Client: The target is TusB from Photobacterium: MLHTVTRSPFQSHALAQCLQFICAGDEILLLEDAVNVAVSENIYFDLIKNIGVKIYLLEADIIARGLQDKCDKSLDVIDYKGFVFLTEQHAQHMRWA

The starting binder is an antibody Fv: VH: QVQLQESGPGLVKPSETLSLTCTVSGFSINSGDWHWVRQAPGKGLEWLGVINSSGETAYNTPFTSRLTISVDTSKNQFSLKLSSVTAADTAVYYCARSARRGSVHWGQGTLVTVSS VL: EIVLTQSPDFQSVTPKEKVTITCRASQSVLSYLHWYQQKPDQSPKLLIKHGSTLASGIPSRFSGSGSGTDFTLTINSLEAEDAATYYCQQVYLLSTTFGQGTKLEIK

The two are predicted to dock like this:
């Protein structure tokens, strides 16, 4: 399943709720304000690094927030072509907001 | 070396505002998330709230109407204001830093007594 | 709100024995739980982060285990300086919470 998360922990419990339902083979895509969890030195980085599934961030949302130089290099930043590829790899999608 | 130091009045009158400042050294206030935690005499630890470097806050539910946490990046400080205090607000107040990889730093704590 | 319940509230223990303290969460916190030691008139000291990772400078006689809702702090071969109050903390939600504490005393 592909999970998309659009809110930061300061906005809602979306990421926390998403993490409760992760199964093997699932992937997570961070969109909109959720991309802020991937910026270095914040406590929410631990949530995404320790979950054991692949986590991606949409480049467009990083650029829109001026975060290009602040993203941790260990995370996978993808463009819209990468987004289309992810949606094709998963039969089921769930959005968390 | 990270050091956090609480400062402010040790005695506050009922109905007034409790005001504390945490001075941070060894890290920029822009690195990590910044918490206030208190402990009443003989009691456990109670989380009050958190602020990030962008000024976003989250407060423990009972305190949402009385608590303000703010950051002053130019002084490398963050602060707490708790309005309308009562004797139940008498506690040791701690400031704390949390960051990725479970990094945690605590101040030494400051006792605030609410009394006439 | 996630409530953390520790057991026992108090324990009197003999030096060099094994001590076990438990923390139960009202809902799953995955592995996002810390353990602290607090001595009188001191700030809390981090012992275990994320369920099982030993914090820097903490003796290896301390260990943590568990995930989800049930967590355990273990002290293998208790020493006199381990007399303190111990707290668990969930760091799964931004609105973090603490257990009520477990006080250990030496017989």
């Amino acid at each position: 399943m592909l999970h998309t998360v659009t809110r930061s922990p300061f906005q809602s419990h979306a990421l926390a709720q998403c993490l409760q339902f992760i199964c093997a083979g699932d992937e997570i895509l961070l969109l909109e304000d959720a991309v802020n969890v991937a910026v270095s030195e914040n406590i929410y980085f631990d949530l995404i690094k320790n979950i054991g599934v692949k986590i991606y961030l949409l480049e467009a949302d990083i650029i829109a927030r001026g975060l290009q130089d602040k993203c941790d290099k260990s995370l996978d930043v993808i463009d819209y072509k990468g987004f289309v590829f992810l949606t094709e790899q998963h039969a089921q999608h769930m959005r968390w907001a | 070396q990270v050091q956090l130091q609480e400062s402010g009045p040790g005695l506050v009158k009922p109905s007034e505002t409790l005001s504390l400042t945490c001075t941070v050294s060894g890290f920029s206030i822009n690195s990590g998330d910044w918490h206030w935690v208190r402990q009443a005499p003989g009691k456990g630890l109670e989380w009050l709230g958190v602020i990030n470097s962008s000024g976003e806050t989250a407060y423990n539910t009972p305190f949402t109407s009385r608590l303000t946490i703010s950051v002053d990046t130019s002084k490398n400080q963050f602060s707490l204001k708790l309005s309308s205090v009562t004797a139940a607000d008498t506690a040791v107040y701690y400031c704390a830093r949390s960051a990725r990889r479970g990094s945690v730093h605590w101040g030494q704590g400051t006792l605030v007594t609410v009394s006439s | 709100e996630i409530v953390l319940t520790q057991s026992p509230d108090f324990q009197s223990v003999t030096p060099k024995e094994k001590v076990t303290i438990t923390c139960r969460a009202s809902q799953s916190v995955l592995s996002y739980l810390h353990w602290y030691q607090q001595k009188p008139d001191q700030s809390p000291k981090l012992l275990i982060k994320h369920g099982s990772t030993l914090a820097s400078g903490i003796p290896s006689r301390f260990s943590g285990s568990g995930s989800g809702t049930d967590f355990t702090l273990t002290i293998n071969s208790l020493e006199a300086e381990d007399a303190a109050t111990y707290y668990c903390q969930q760091v799964y939600l931004l609105s973090t919470t603490f257990g009520q504490g477990t006080k250990l005393e030496i017989k």

Where do they meet?

Consultant: Every structure and binding effect here is computed, not measured. Numbering is sequential along each chain, and antibody residues are marked heavy-chain or light-chain. CDR-H2 and CDR-L3 flank target Phe10, while CDR-H3, CDR-L1 and CDR-L2 all hydrogen-bond to target Asp46. The light chain also reaches the target helix bearing His13, Ala16 and Gln20.

Client: Is binding preserved with light-chain p.Leu30Val, in CDR-L1?

Consultant: No, predicted binding is reduced, so the start remains the incumbent, the best design so far. Leucine grazes target Leu19, Gln20 and Ile51, which valine seems too short to reach. Hydrogen bonds from heavy-chain Gly102 to target Asp46 and light-chain Tyr92 to target Gln20 also disappear.

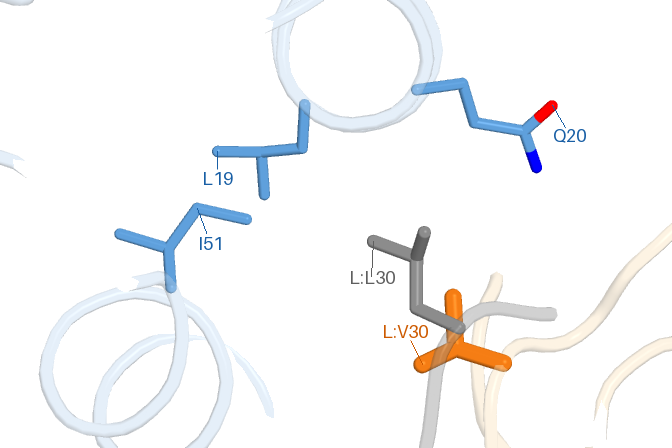
Light-chain p.Leu30Val, old side chain gray and new orange, with target Leu19, Gln20 and Ile51 in blue. Throughout, dashed lines are the polar contacts of just the one model drawn; the text counts only contacts that most of the models share.

Client: Do heavy-chain p.Val50Trp and p.Ala58Ile (CDR-H2), heavy-chain p.Ala99Trp (CDR-H3) and light-chain p.Leu94Ala (CDR-L3) together tighten or loosen the modelled complex?

Consultant: They loosen it, and the antibody sits differently. The swapped positions give up their contacts around target Phe10 and Glu41. The new heavy-chain Trp99 lies against target Gly52, Val53 and Lys54, and light-chain Ala94 against target Phe85. No single swap can be blamed.

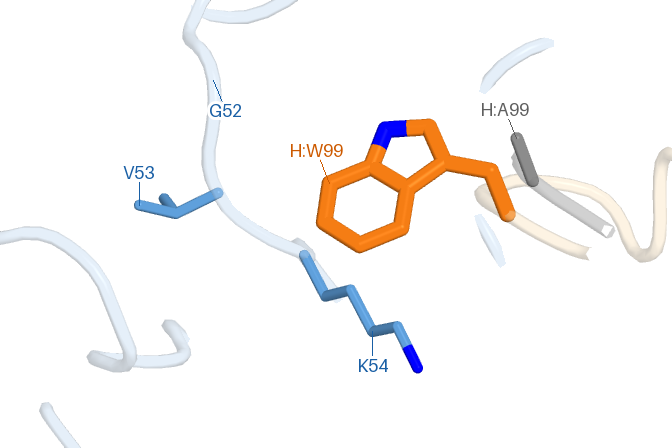
Heavy-chain p.Ala99Trp with target Gly52, Val53 and Lys54, the old binder superposed on the variant's pose.

Client: Would the antibody bind better or worse after light-chain p.Tyr32Trp, in CDR-L1?

Consultant: Neither; the prediction is similar, and tyrosine stays. Tryptophan still covers target Asp46 and Leu47 and adds Asn50, but loses the hydrogen bond to Asp46's backbone. Heavy-chain Arg100 also stops packing against target Glu41. Gains and losses may cancel.

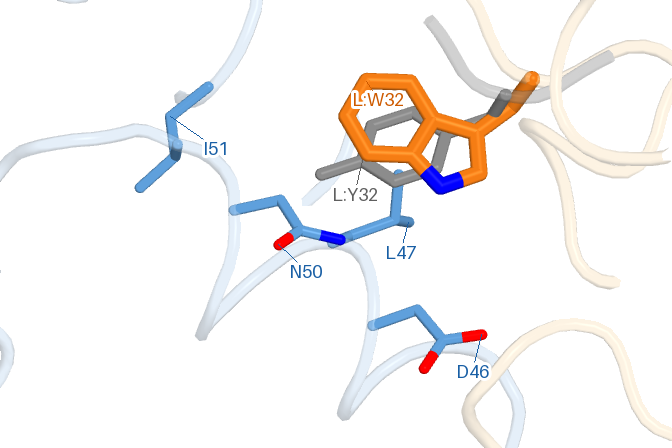
Light-chain p.Tyr32Trp with target Asp46, Leu47, Asn50 and Ile51.

Client: Does binding survive light-chain p.Ser28Tyr, in the same loop?

Consultant: It's predicted to fall sharply. Serine's backbone hydrogen-bonds to target Gln20. With tyrosine, the antibody can't be placed reliably, so there are no new contacts to explain the drop.

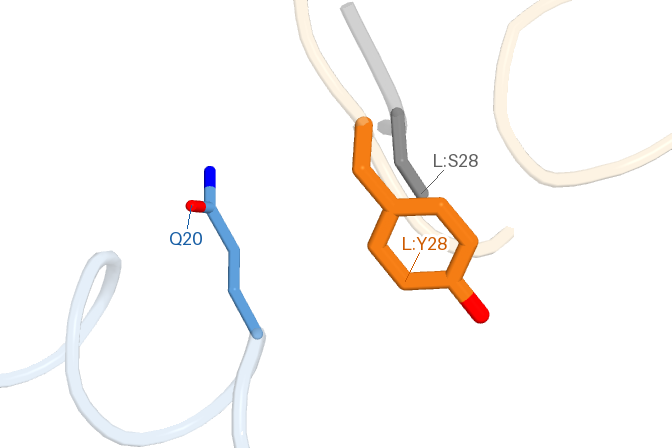
Light-chain p.Ser28Tyr with target Gln20.

Client: In the model, does heavy-chain p.Ala99Gly tighten or loosen the complex?

Consultant: Neither; it's about unchanged, and the incumbent stands. Alanine brushes target Glu41, Asn42, Ile43 and Asp46. Glycine brushes only Glu41 and Asp46, while heavy-chain Asp33 gains a hydrogen bond to target Asn42. The methyl group apparently contributes little.

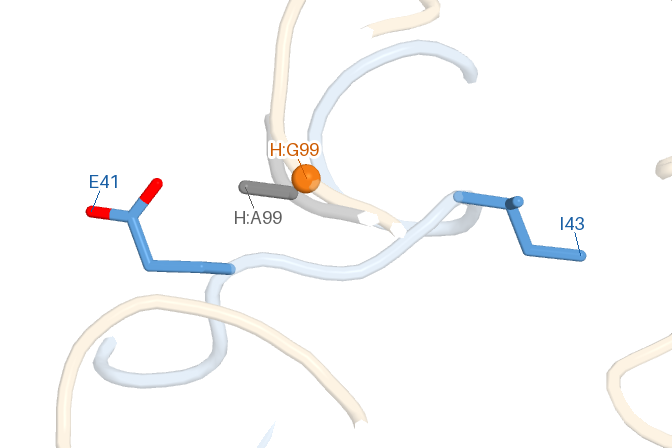
Heavy-chain p.Ala99Gly with target Glu41 and Ile43.

Client: Would binding be better or worse after light-chain p.Leu94Ile?

Consultant: Better, by prediction, and this design becomes the incumbent. Isoleucine keeps leucine's contacts with target Pro9, Phe10 and Tyr44 and adds Asn42. Heavy-chain Asp33 and Glu56 gain hydrogen bonds to target Ser40 and Ser8, respectively. Branching nearer the backbone may fit this largely nonpolar patch better in the present loop.

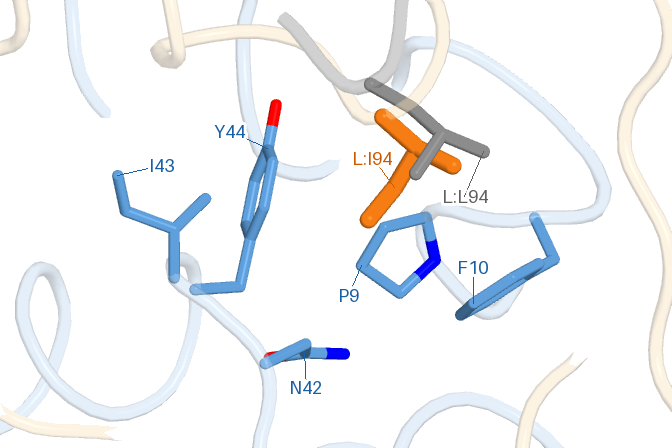
Light-chain p.Leu94Ile with target Pro9, Phe10, Asn42 and Tyr44.

Client: Is binding preserved on adding heavy-chain p.Ala99Leu?

Consultant: Preserved and improved in the model, so the swap carries forward. Alanine grazes target Glu41 and Asp46, and leucine only Glu41, which hardly explains the gain. The effect may be indirect: neighbouring heavy-chain Arg100 now meets target Asn42 and trades its salt bridge with target Asp72 for one with Asp46. Heavy-chain Asp33, though, lets go of target Ser40 and Asn42.

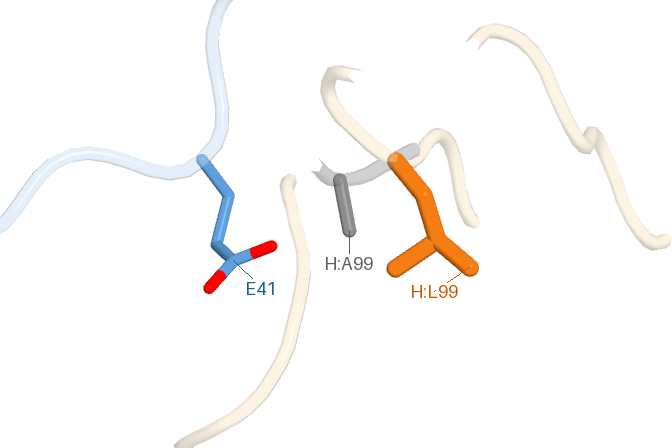
Heavy-chain p.Ala99Leu with target Glu41.

Client: Does the reversal, light-chain p.Ile94Leu, tighten or loosen this complex?

Consultant: It loosens the modelled complex greatly, so isoleucine stays. Leucine keeps target Pro9, Phe10 and Tyr44, adding a backbone hydrogen bond to Tyr44, but loses Asn42. Heavy-chain Arg100 switches its salt bridge back from target Asp46 to Asp72 and loses a backbone hydrogen bond with Glu41. The cost may thus be spread across both chains.

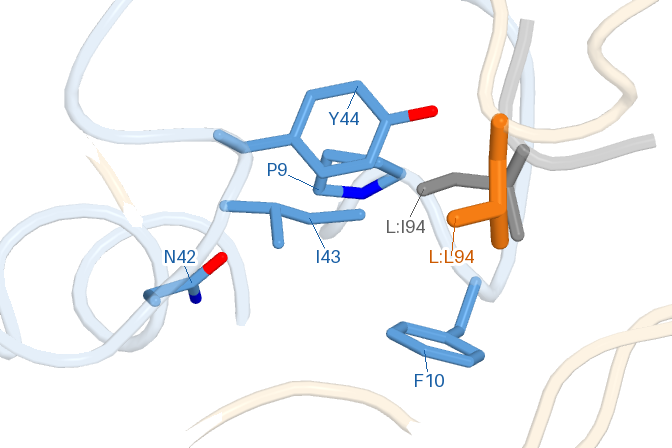
Light-chain p.Ile94Leu with target Pro9, Phe10, Asn42 and Tyr44.

Client: Would binding be better or worse with heavy-chain p.Ser54Leu (CDR-H2) plus light-chain p.Leu93Val, p.Ile94Leu and p.Ser95Pro (CDR-L3)?

Consultant: Better, the prediction says, and all four enter the incumbent. Where serine has no lasting contact, heavy-chain Leu54 nestles against target Asn36, Val39 and Leu67, plausibly burying nonpolar surface. Light-chain Val93 keeps target His13. Light-chain Leu94 holds target Phe10 and Tyr44, drops Pro9 and Asn42, and hydrogen-bonds through its backbone to His13. Light-chain Pro95, like serine, makes no persistent contact but may stiffen the loop.

Elsewhere, heavy-chain Ser31, Asp33 and Glu56 gain contacts while heavy-chain Arg100 loses some. No swap earns sole credit, but since p.Ile94Leu alone fares badly, its companions apparently compensate.

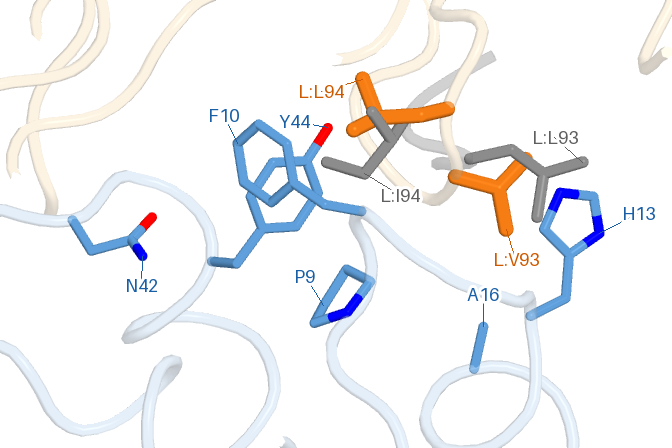
Light-chain p.Ile94Leu and p.Leu93Val with target Pro9, Phe10, His13 and Tyr44.

Client: Is binding preserved with light-chain p.Val93Ile?

Consultant: Yes, essentially preserved in the prediction, and valine stays. Both rest against target His13, and the extra carbon finds no new partner.

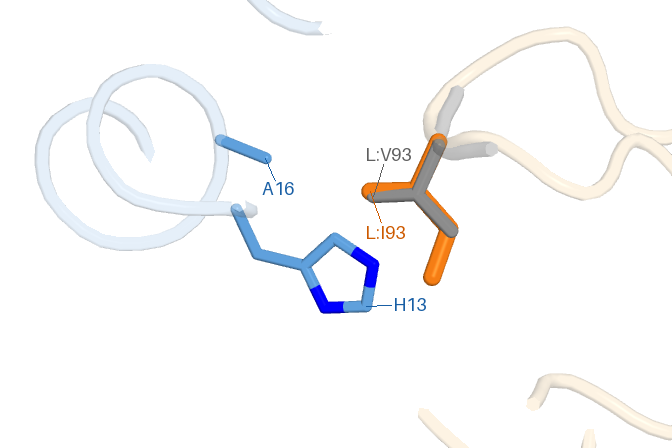
Light-chain p.Val93Ile with target His13 and Ala16.

Client: Does heavy-chain p.Leu99Trp tighten or loosen the computed complex?

Consultant: It loosens it. Either residue lies against target Glu41, but with tryptophan, heavy-chain Ser31 leaves Glu41, heavy-chain Ser98 leaves target Ile43, and heavy-chain Arg100 loses its hydrogen bond to target Ser40's backbone. There seems to be room for leucine, whereas a double ring disturbs the neighbours.

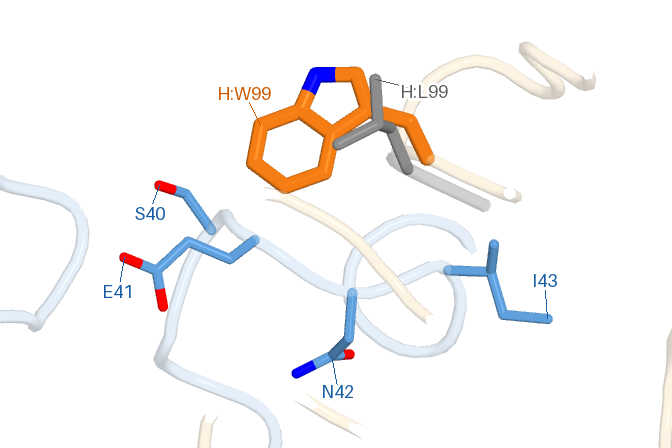
Heavy-chain p.Leu99Trp with target Ser40, Glu41, Asn42 and Ile43.

Client: Would the antibody bind better or worse after light-chain p.Tyr92Ile, in CDR-L3?

Consultant: Worse, by prediction. Tyrosine lies across target Ala16 and Gln20, hydrogen-bonding to Gln20 and to Ala16's backbone. Isoleucine, lacking both ring and hydroxyl, keeps only the packing against Ala16. Heavy-chain Arg100 also exchanges its hold on target Ser40 for a salt bridge with Glu41.

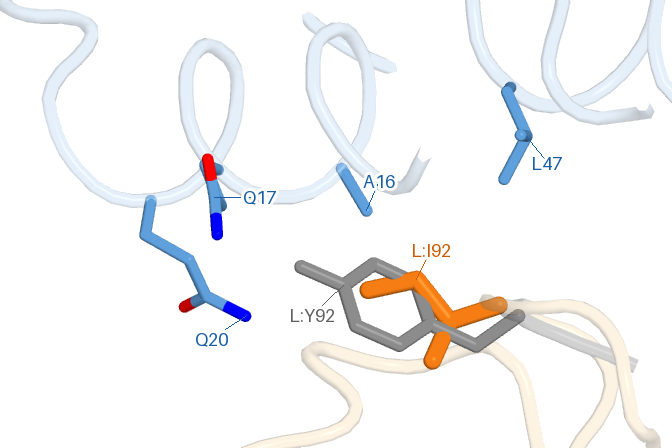
Light-chain p.Tyr92Ile with target Ala16, Gln17, Gln20 and Leu47.

Client: Is binding preserved in the light-chain p.Leu94Ser design?

Consultant: No, predicted binding is greatly reduced. Serine retains target His13 and Tyr44, even adding a backbone hydrogen bond to Tyr44, but loses Phe10. A small polar group probably can't replace leucine against that ring. Heavy-chain Gly102's hydrogen bond to target Asp46 goes too.

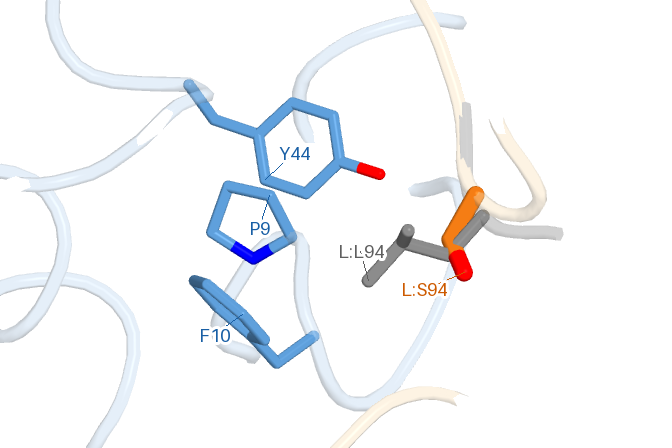
Light-chain p.Leu94Ser with target Pro9, Phe10 and Tyr44.

Client: In the model, does light-chain p.Leu30Thr tighten or loosen the complex?

Consultant: It loosens it severely. In this incumbent, leucine sits against target Leu19 and Gln20, whereas threonine merely skims Gln20. Hydrogen bonds from light-chain Ser28 to target Gln20 and light-chain His50 to target Asp46 also vanish. Together with the valine result, this suggests a need for nonpolar reach.

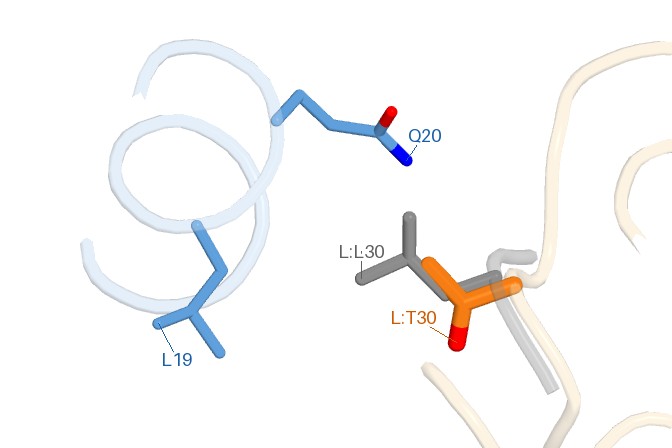
Light-chain p.Leu30Thr with target Leu19 and Gln20.

Client: Would binding be better or worse after heavy-chain p.Asn52Val, in CDR-H2?

Consultant: Far worse, in the prediction. Both residues touch target Phe10, so that contact doesn't explain it. However, heavy-chain Val50 loses Phe10 and heavy-chain Leu54 loses target Val39, suggesting that asparagine supports the loop's shape.

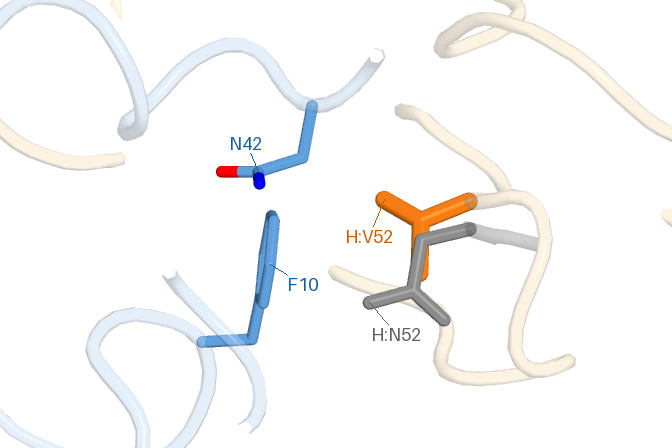
Heavy-chain p.Asn52Val with target Phe10 and Asn42.

Client: Does binding hold with heavy-chain p.Ser98Glu, in CDR-H3?

Consultant: No, it's predicted to weaken. Both residues meet target Ile43, but light-chain His50 loses its hydrogen bond to target Asp46. Added negative charge may be unwelcome near target Glu41 and Asp46.

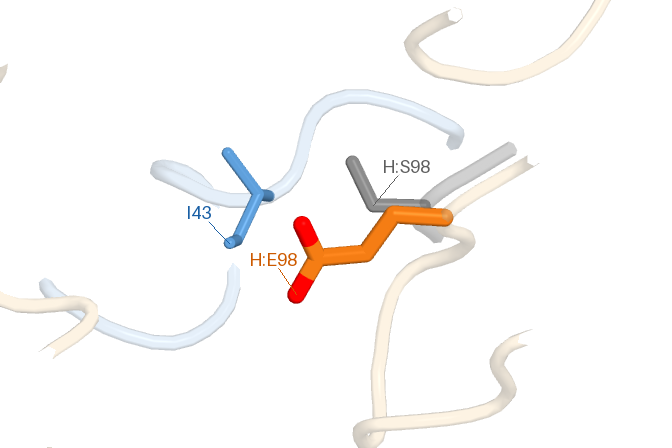
Heavy-chain p.Ser98Glu with target Ile43.

Client: Do heavy-chain p.Ser53Asn and p.Leu54Arg (CDR-H2), heavy-chain p.Arg101Leu (CDR-H3) and light-chain p.Tyr32Asp together tighten or loosen the modelled complex?

Consultant: They loosen it greatly, leaving no trustworthy arrangement. In the incumbent, heavy-chain Ser53 skims target Val39 and Lys70, heavy-chain Leu54 covers target Val39 and Leu67, and heavy-chain Arg101 and light-chain Tyr32 hydrogen-bond to target Asp46. Arginine on a nonpolar patch and aspartate beside an acid are plausible liabilities, but neither is isolated.

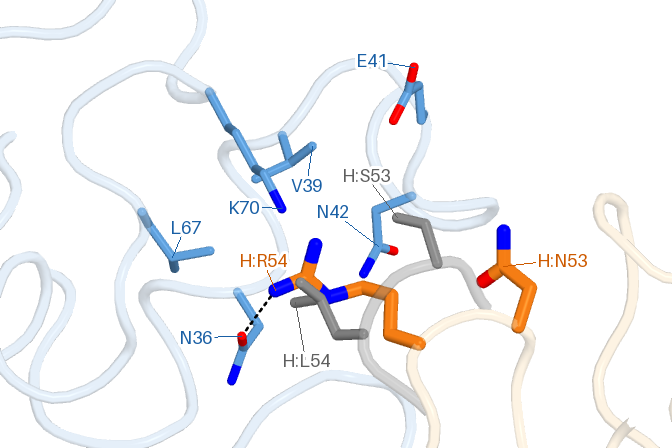
Heavy-chain p.Leu54Arg and p.Ser53Asn with target Asn36, Val39, Leu67 and Lys70.

Client: Which design is best overall?

Consultant: The one with heavy-chain p.Ser54Leu and p.Ala99Leu and light-chain p.Leu93Val and p.Ser95Pro, predicted to bind far better than the start: VH: QVQLQESGPGLVKPSETLSLTCTVSGFSINSGDWHWVRQAPGKGLEWLGVINSLGETAYNTPFTSRLTISVDTSKNQFSLKLSSVTAADTAVYYCARSLRRGSVHWGQGTLVTVSS VL: EIVLTQSPDFQSVTPKEKVTITCRASQSVLSYLHWYQQKPDQSPKLLIKHGSTLASGIPSRFSGSGSGTDFTLTINSLEAEDAATYYCQQVYVLPTTFGQGTKLEIK

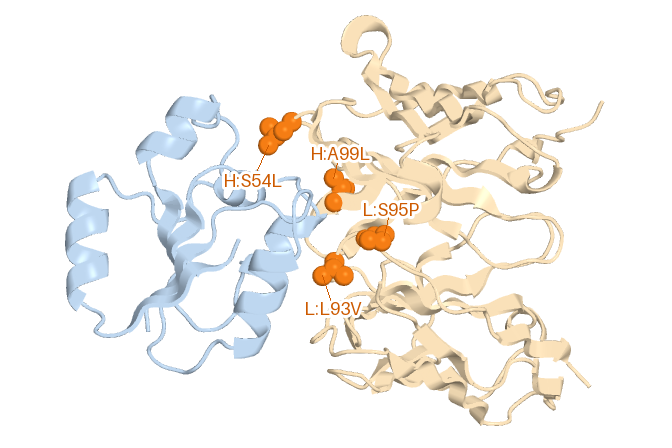
The final complex, target pale blue and binder pale orange, with side chains that differ from the start as orange spheres.

Client: So what does TusB want from a binder?

Consultant: The predictions favor aliphatic cover for its nonpolar patches. That means light-chain Leu30 against target Leu19, and leucine or isoleucine, depending on the accompanying swaps, at light-chain 94 against target Phe10 and Tyr44. Heavy-chain Leu54 on target Val39 and Leu67 is favored as part of a combination that includes light-chain Pro95. Leucine suits heavy-chain 99, and light-chain 93 accepts valine or isoleucine.

On the polar side, they favor keeping light-chain Tyr92 and Ser28 at target Gln20, asparagine at heavy-chain 52, and the group around target Asp46: an aromatic residue at light-chain 32, light-chain His50 and the CDR-H3 backbone.

They disfavor shorter side chains at light-chain 30, serine at light-chain 94, large rings at light-chain 28 or heavy-chain 99, and glutamate at heavy-chain 98, beside the target's acidic stretch.